# Designing a minibinder against dihydrofolate reductase

The target is a bacterial dihydrofolate reductase.

Target sequence: MSELPSKPISLIVAMGTGRVIGNQGEIPWRLPADLAHFKKTTMGQPIVMGRKTWESIGRPLPGRRNIVLSRSEMSAEGVECFTSVDEVLESCSADEGEIFVIGGGEIYSLFLSLAQKVHLTEVEGDFQGDAFFPELPAGEWKEVSRVTRPADAKNPHICHFLLLERC

Starting minibinder sequence: SDERALDKALLAYAYGNAEWYIEEVSKVKDMLSSDNIQFLIDHFEEVGADQEEIDFLKELLASR

Computed backbone of the complex, before any changes:
């Protein structure tokens, strides 16, 4: 029934030590460089998110198909809403571009077995957190690039921009 | 606060296009300090933001 997309499914995430991605519904850091990286990487491509991430953003991101996966049926102007991973995959079967899963932690976990790439920002630092990126299974992922950006006054944490590909 | 307005400007850039950016930042422009407007200009020039976004910020700074 459902078909896999013709292009890879990618996860995009910024995480701190211990795979922290959020605390009480907020990102624990302010990093303009990572925000620019997110925009550049996702613009023009479908983005897949959970209900909590959708509610945190509050409006559809322009220039991208906004897909919300939620166990409860929902609707909102400017987004496509589905209740299962299979429905999301079927909706993207004709897409030409890379599909980006942008969070949160439950949504990352649902798509991890299907993903071919992870666009990972490792943020150096200890952060309080209650939301986490799932552990990547050892031996299944290869780091294919790494760009390290030093900290400065407005980006106060060292960032490593990694691309991981499934082996 | 100035910090909150800076956060909103950064998120509007990350999430949107030039039209959305100008719309959202206009809502908080009076709370942005000149120092943070200059930071946004410098940052946007570094990352290659649309010229409309950069020009909007330059005009905003000049109006201070």
């Amino acid at each position: 029934m459902s078909e896999l997309p013709s292009k890879p499914i990618s996860l995009i995430v910024a995480m701190g030590t211990g795979r922290v991605i959020g605390n009480q519904g907020e990102i624990p850091w302010r990093l303009p460089a990572d925000l620019a990286h997110f925009k550049k990487t996702t613009m023009g491509q479908p983005i897949v998110m959970g209900r909590k991430t959708w509610e945190s953003i509050g409006r559809p991101l322009p220039g991208r198909r906004n897909i919300v996966l939620s166990r409860s049926e929902m609707s909102a102007e400017g987004v496509e809403c589905f209740t299962s991973v299979d429905e999301v995959l079927e909706s993207c079967s004709a897409d030409e571009g890379e599909i980006f899963v942008i969070g949160g932690g439950e949504i990352y976990s649902l798509f991890l077995s299907l993903a071919q790439k992870v666009h990972l920002t490792e943020v150096e630092g200890d952060f309080q957190g209650d939301a986490f990126f799932p552990e990547l299974p050892a031996g299944e992922w290869k780091e294919v690039s790494r760009v390290t950006r030093p900290a400065d006054a407005k980006n106060p944490h060292i960032c490593h921009f990694l691309l991981l590909e499934r082996c | 606060s100035d910090e909150r307005a800076l956060d909103k400007a950064l998120l509007a850039y990350a999430y949107g296009n030039a039209e959305w950016y100008i719309e959202e930042v206009s809502k908080v422009k009076d709370m942005l300090s000149s120092d943070n407007i200059q930071f946004l200009i410098d940052h946007f020039e570094e990352v290659g933001a649309d010229q409309e976004e950069i020009d909007f910020l330059k005009e905003l700074l000049a109006s201070r």

Every structure and every effect on binding described here is predicted by computation, not measured.

## Design 1: H43F and R64Q

The starting minibinder serves as the first parent sequence. Its His43, in helix 3, rests against target Pro32, while its terminal Arg64 makes no lasting contact with the target.

Together, H43F and R64Q are predicted to be beneficial, and both are carried forward. Phe43 keeps the contact with target Pro32 and also reaches Ala33 and Ala36, whereas Gln64 stays unengaged. In binder helix 1, Glu3 gains a backbone hydrogen bond to target Arg30, and Leu6 takes over from Asp7 in packing against that arginine. A phenyl ring plausibly suits the nonpolar proline and alanine surface better than histidine does, although this design does not separate the two changes.

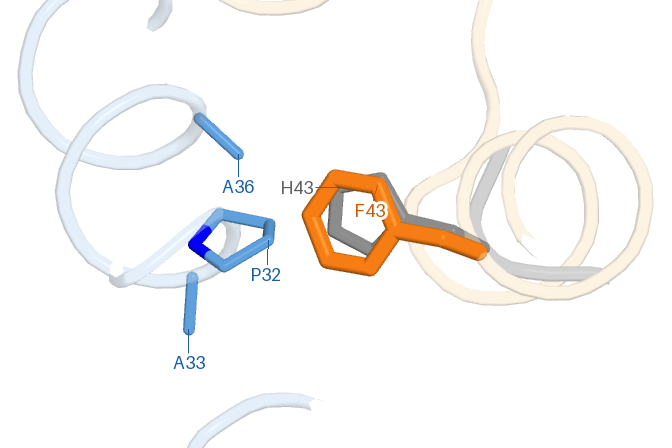
H43F beside target Pro32, Ala33 and Ala36, with the old side chain in gray, the new one in orange and target residues in blue. Here and below, any dashes link polar atoms that lie close in one sampled model; the text follows the consensus of the predictions, so the two can differ.

## Design 2: L11K

Binder Leu11, in helix 1, lies against target Leu35. With L11K, predicted affinity is lower, and the parent sequence is kept. Lys11 only grazes Leu35, and binder Glu3 loses its backbone hydrogen bond to target Arg30. A flexible, charged side chain is probably a poor substitute in a hydrophobic contact between leucines.

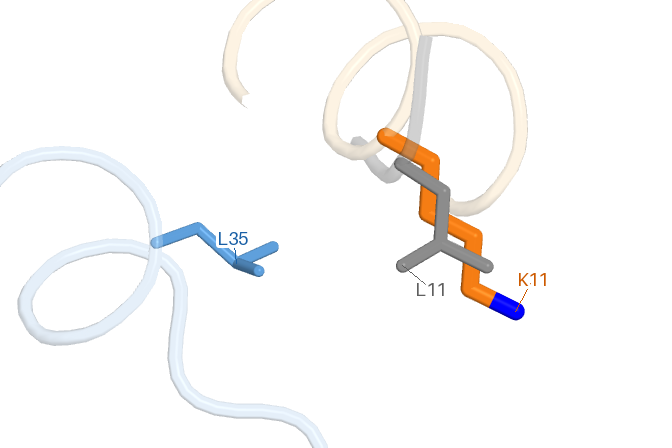
L11K beside target Leu35.

## Design 3: F43L

F43L replaces the binder ring that covers target Pro32, Ala33 and Ala36. The result is a much poorer predicted binder, so Phe43 stays. Leu43 reaches only Pro32. Because leucine is also nonpolar, this single change suggests that hydrophobicity alone is insufficient and that the patch favors the breadth and reach of the phenyl ring.

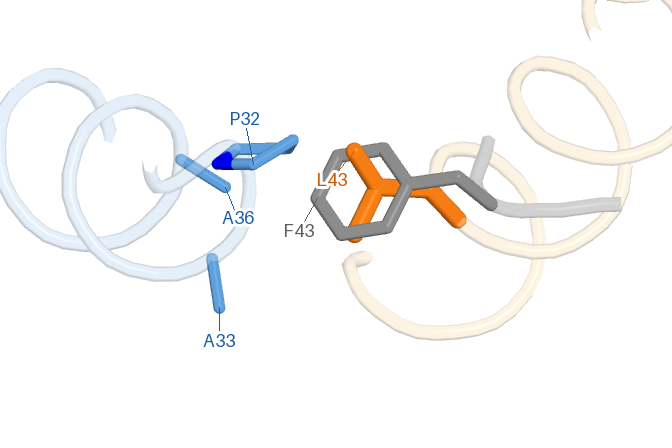
F43L with target Pro32, Ala33 and Ala36.

## Design 4: Y13G

Tyr13, in binder helix 1, sits against target Ala36 and Lys39 and makes a backbone hydrogen bond with the lysine. Y13G is predicted to be strongly deleterious and is discarded. The binder can no longer be placed reliably on the target. Glycine removes the entire packing surface of the side chain and tends to destabilize helices, and either effect could contribute.

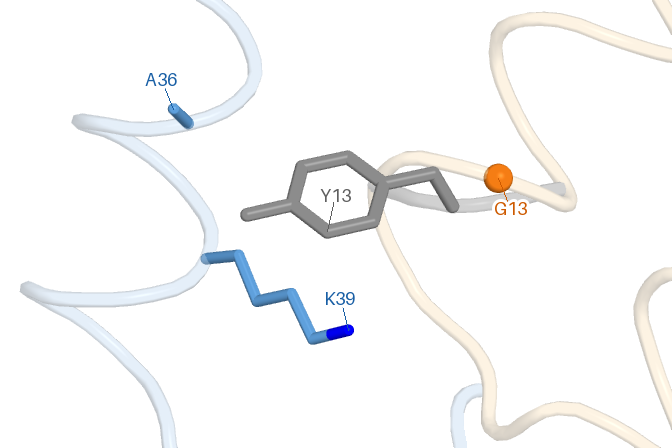
Y13G next to target Ala36 and Lys39.

## Design 5: N17I and F43V

N17I alters the loop after binder helix 1, where Asn17 touches target Pro62. F43V alters the residue spanning target Pro32, Ala33 and Ala36.

Predicted affinity is lower, and neither change is kept. The binder adopts a different pose, in which Ile17 has no stable partner and Val43 meets target Pro32 and Leu35. Valine is probably too short to cover the original patch, but the second change and the new pose prevent a clean comparison with leucine at this position.

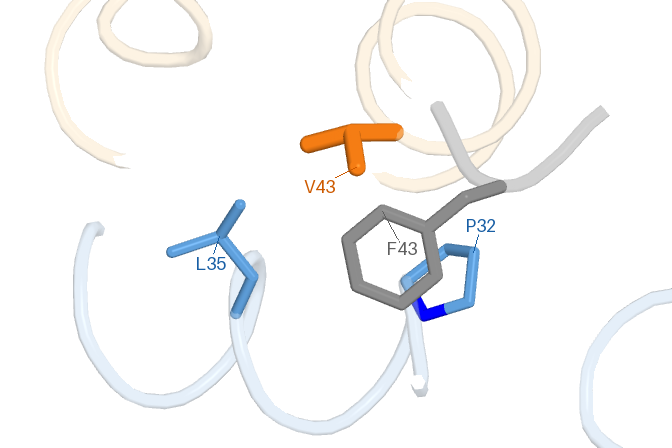
F43V near target Pro32 and Leu35, with the parent binder superimposed on the new pose.

## Design 6: L6F and F39T

Binder Leu6 contacts target Arg30, and Phe39, in binder helix 3, contacts target Pro32 and Lys154. Combining L6F with F39T gives a far poorer predicted binder, and the parent sequence stands. No dependable binding geometry emerges. Small, polar threonine may fail to cover the proline and the hydrocarbon stem of the lysine, though added bulk at position 6 could also be responsible.

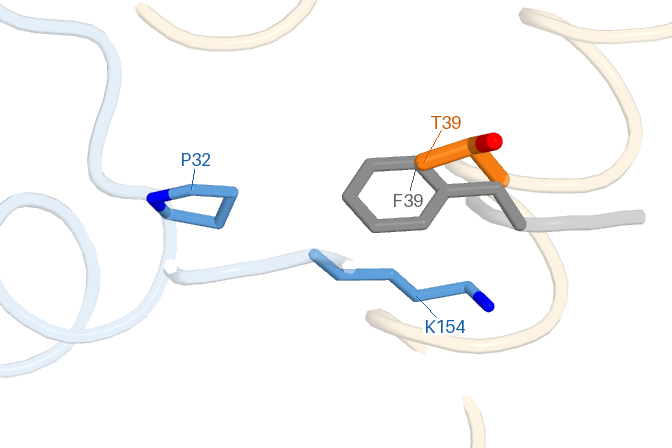
F39T with target Pro32 and Lys154.

## Design 7: L6Y and L11H

L6Y and L11H put polar rings in place of the binder leucines that touch target Arg30 and Leu35, respectively. The pair is predicted to be deleterious and is not retained.

Tyr6 still lies against Arg30, but His11 makes no persistent contact. Elsewhere in the binder, Asp7 gains packing with Arg30 and Leu10 with Leu35, while Glu3 loses its backbone hydrogen bond. As with L11K, the loss of nonpolar contact at position 11 is a likely contributor.

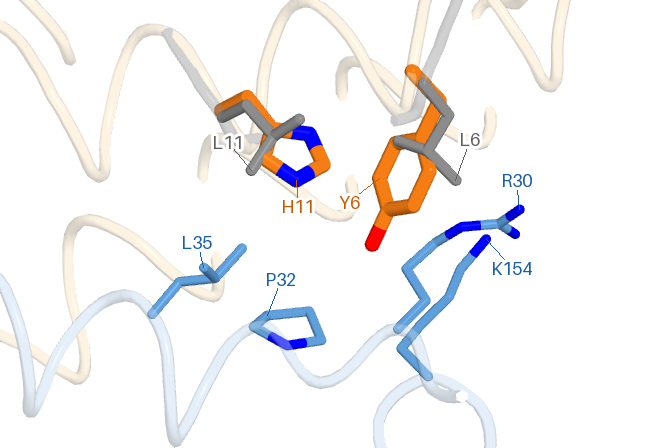
L6Y and L11H among target Arg30, Pro32, Leu35 and Lys154.

## Design 8: Y15M and E23G

At the end of binder helix 1, Tyr15 nestles against target Phe38, Ile57 and Leu61 and makes a backbone hydrogen bond with target Arg64. Glu23, in binder helix 2, forms a salt bridge with target Arg59.

With Y15M and E23G, predicted affinity is much lower, and both are dropped. The binder's position becomes uncertain. Methionine may fill the hydrophobic cluster less well than a ring, while glycine removes a charge pair and may loosen the helix.

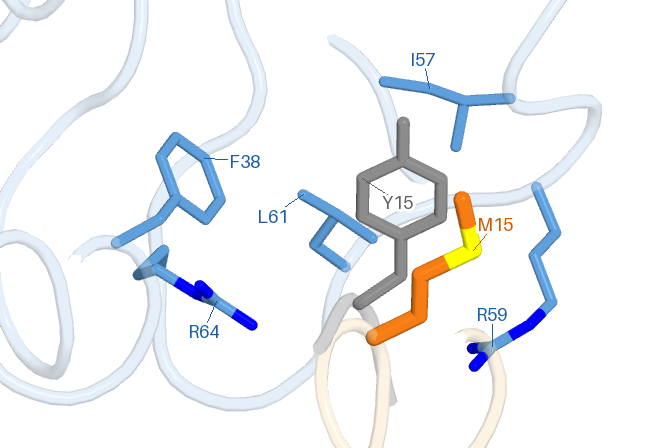
Y15M with target Phe38, Ile57, Arg59, Leu61 and Arg64.

## Design 9: F44L

Phe44, in binder helix 3, has no sustained contact with the target. F44L yields a better predicted binder and enters the parent sequence.

Leu44 does not engage the target either. Binder Trp20 gains contact with target Pro60, while binder Phe43 loses target Ala33 and binder Glu53 loses its salt bridge to target Lys39. These mixed shifts do not clearly explain the gain. One possibility is that leucine alters how the binder's helices settle together.

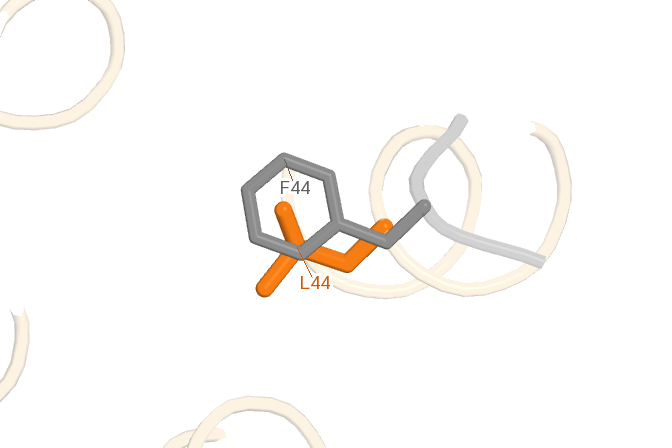
F44L, with no target residue near enough to be shown.

## Design 10: L6S and L10R

Binder Leu6 and Leu10 both lean on target Arg30, and Leu10 also touches target Pro32. L6S with L10R is predicted to be highly deleterious, so both leucines stay.

Ser6 loses contact, and Arg10 brings a positive charge close to Arg30. The pose shifts: binder Glu3 and Asp7 lose their salt bridges to that arginine, and Glu3 its hydrogen bond too. New contacts form from binder Asn36 and Phe39 to Arg30, and from binder Tyr15 to target Leu35, but repulsion and lost packing probably outweigh them.

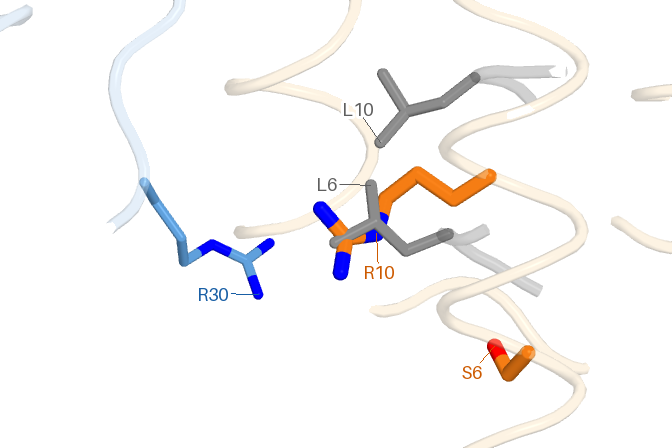
L6S and L10R around target Arg30, with the parent binder superimposed on the new pose.

## Design 11: A14W and F43I

Ala14, in binder helix 1, touches target Leu35, and binder Phe43 now covers target Pro32 and Ala36. Predicted affinity is far lower with A14W and F43I, and the parent sequence is retained. The modelled complex is too uncertain for contacts to be assigned. Tryptophan may crowd a space suited to a methyl group, and isoleucine lacks the ring that position 43 appears to favor.

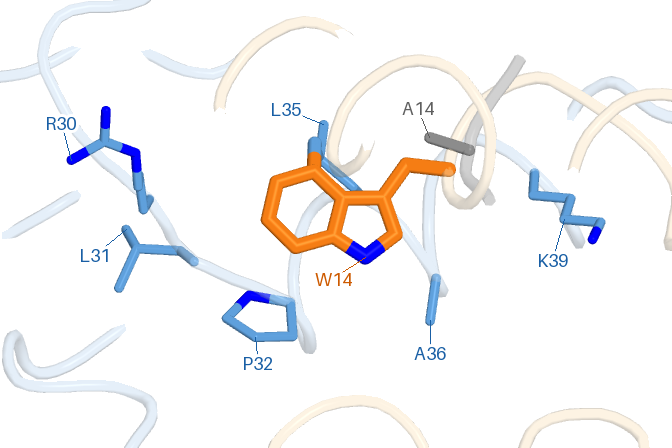
A14W amid target Arg30, Leu31, Pro32, Leu35, Ala36 and Lys39.

## Design 12: W20R and D42E

Trp20, in binder helix 2, lies across the target loop from Arg59 to Pro62. Asp42, in binder helix 3, only brushes target Lys154.

W20R and D42E make a much poorer predicted binder, with no well-defined placement, and are rejected. D42E is a conservative change at a marginal contact, so W20R is the likelier cause. It removes a broad aromatic surface and may set a positive charge beside Arg59.

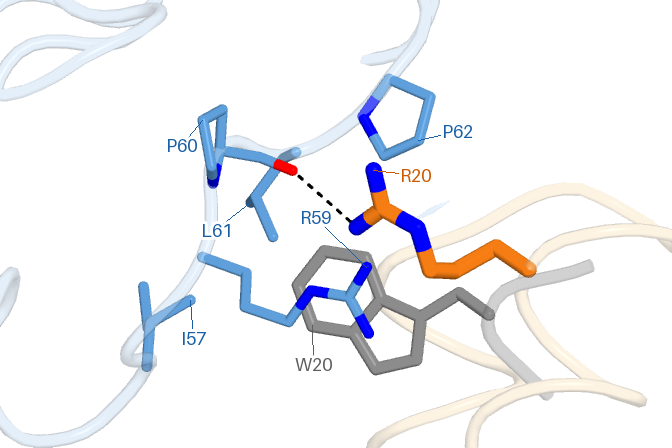
W20R with target Ile57 and the loop from Arg59 to Pro62.

## Design 13: N17D and Q38E

N17D and Q38E each turn a binder amide into an acid. Asn17 touches target Pro62, whereas Gln38, in helix 3, has no regular partner on the target.

The combination is predicted to be beneficial, and both changes join the parent sequence. Asp17 still touches Pro62 and Glu38 remains unengaged, so the contacts offer no explanation. Extra negative charge may complement a site rich in arginine and lysine, but neither change can be credited alone.

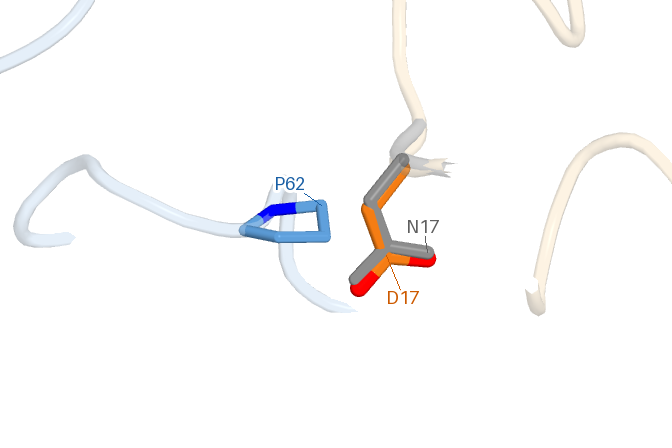
N17D beside target Pro62.

## Design 14: L11F and E23K

L11F enlarges the binder residue facing target Leu35, and E23K reverses the charge of one paired with target Arg59. Predicted affinity is much lower, and neither is adopted.

Phe11 maintains contact with Leu35, but Lys23 finds no partner. Binder Trp20 also loses target Pro60 and Leu61, although binder Asn36 gains a hydrogen bond to target Lys154. Charge reversal near Arg59 plausibly disturbs the fit along this whole loop, though a cost from Phe11 cannot be excluded.

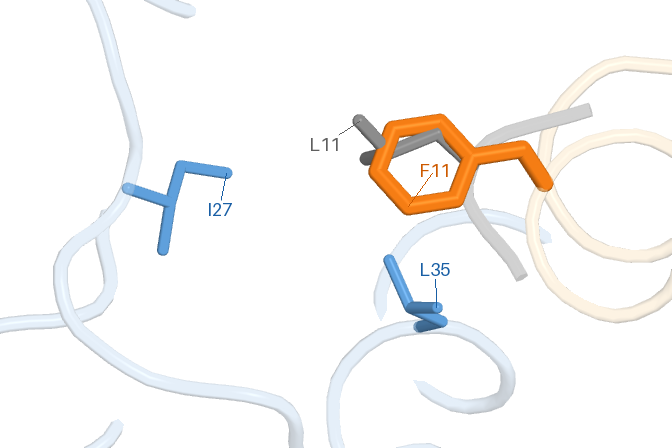
L11F near target Ile27 and Leu35.

## Design 15: L10V and E23D

L10V and E23D shorten two binder side chains while preserving their character. Leu10 contacts target Arg30 and Pro32, and Glu23 pairs with target Arg59.

The changes are predicted to be strongly deleterious and are set aside. No reliable bound arrangement is found. Reach may matter at either position, and both valine and aspartate favor helices less than the residues they replace.

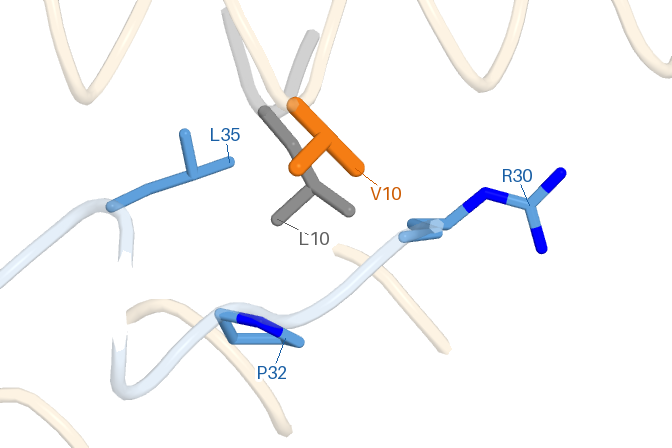
L10V with target Arg30, Pro32 and Leu35.

## Design 16: A14I and W20E

In the current parent sequence, Ala14 meets target Leu35, and Trp20 spans target Ile57 as well as Arg59 through Pro62. A14I with W20E produces a far poorer predicted binder, which is not pursued. Its orientation on the target is unresolved. Glutamate could in principle pair with Arg59, but probably cannot replace the packing of an indole ring. Isoleucine may also be too bulky for position 14.

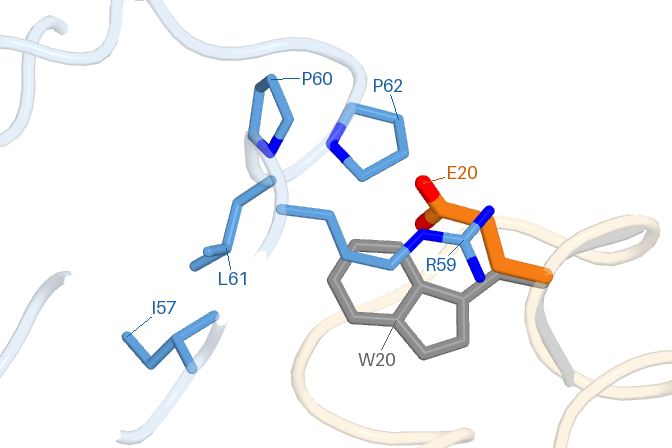
W20E near target Ile57 and Arg59 through Pro62, with the variant superimposed on the parent pose.

## Design 17: A14W and E24Y

A14W again replaces the binder alanine next to target Leu35. It comes with E24Y, at a helix 2 glutamate that forms a salt bridge with target Arg59.

Predicted affinity is far lower, leaving the parent sequence unchanged, and the docking is unreliable. Every design that enlarges Ala14 has fared badly, consistent with limited room there. Each carries a second change, however, and here the lost negative charge could also account for the result.

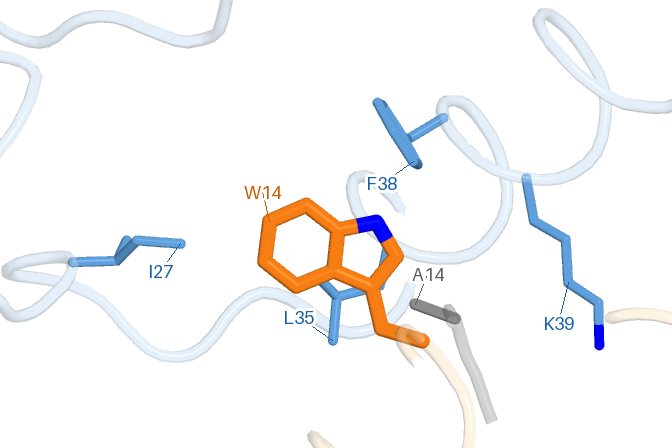
A14W with target Ile27, Leu35, Phe38 and Lys39.

## Design 18: G16E and D42W

Gly16, in the loop after binder helix 1, makes a backbone hydrogen bond with target Lys39. Binder Asp42 has only a glancing contact with target Lys154.

G16E and D42W are predicted to be very deleterious, and neither is kept. The binder has no trustworthy modelled position. Glycine may permit a tight turn that glutamate cannot adopt, although the bulky tryptophan could interfere as well.

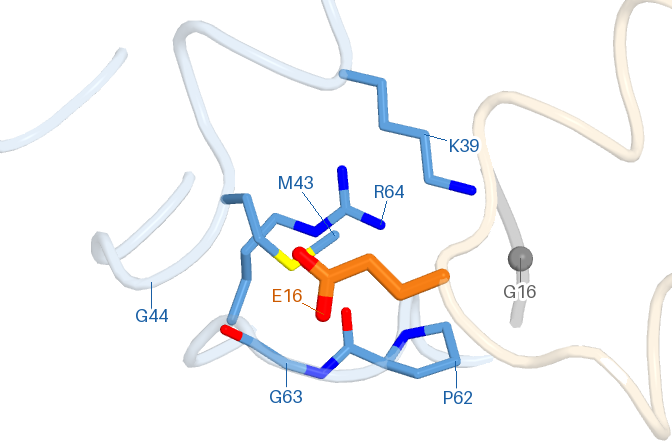
G16E near target Lys39, Met43, Pro62 and Arg64, with the variant superimposed on the parent pose.

## The final sequence and what the target favors

The best sequence overall comes from Design 13. It carries H43F, R64Q, F44L, N17D and Q38E, and is a far better predicted binder than the starting sequence, with a confidently modelled interface.

Final sequence: SDERALDKALLAYAYGDAEWYIEEVSKVKDMLSSDNIEFLIDFLEEVGADQEEIDFLKELLASQ

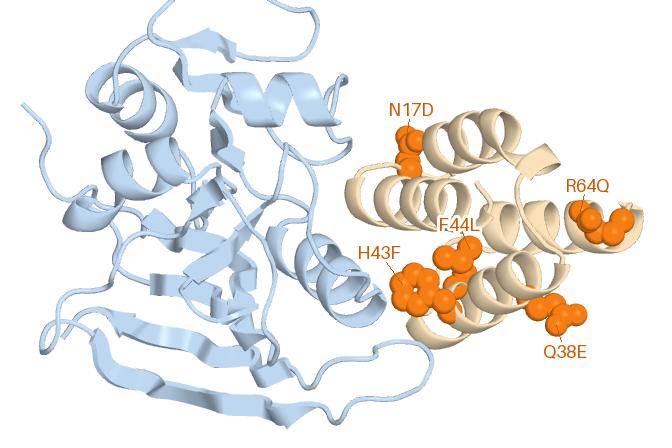
The final complex, with the target in pale blue, the binder in pale orange and side chains that differ from the start as orange spheres.

The predictions favor a binder that covers the target's nonpolar surface around Pro32, Leu35 and Ala36. Single changes give the clearest support to binder Phe43 and Tyr13 as broad aromatic contacts, and to Leu11 as a hydrophobic partner for Leu35. Evidence from paired changes is less direct, but favors keeping binder Leu6 and Leu10 against target Arg30, and binder Phe39 against target Pro32 and Lys154. It likewise supports binder Tyr15 among target Phe38, Ile57 and Leu61, and binder Trp20 across the target's Arg59 loop.

Around this core, the modelled interface pairs acids with arginines: binder Glu3 and Asp7 with target Arg30, and binder Glu23 and Glu24 with target Arg59. Binder positions 14 and 16 appear best left small, while positions outside the interface, such as 44, can still raise predicted affinity. The predictions argue against shrinking the aromatic side chains that contact the target, making position 11 polar, and placing positive charge near target Arg30 or Arg59.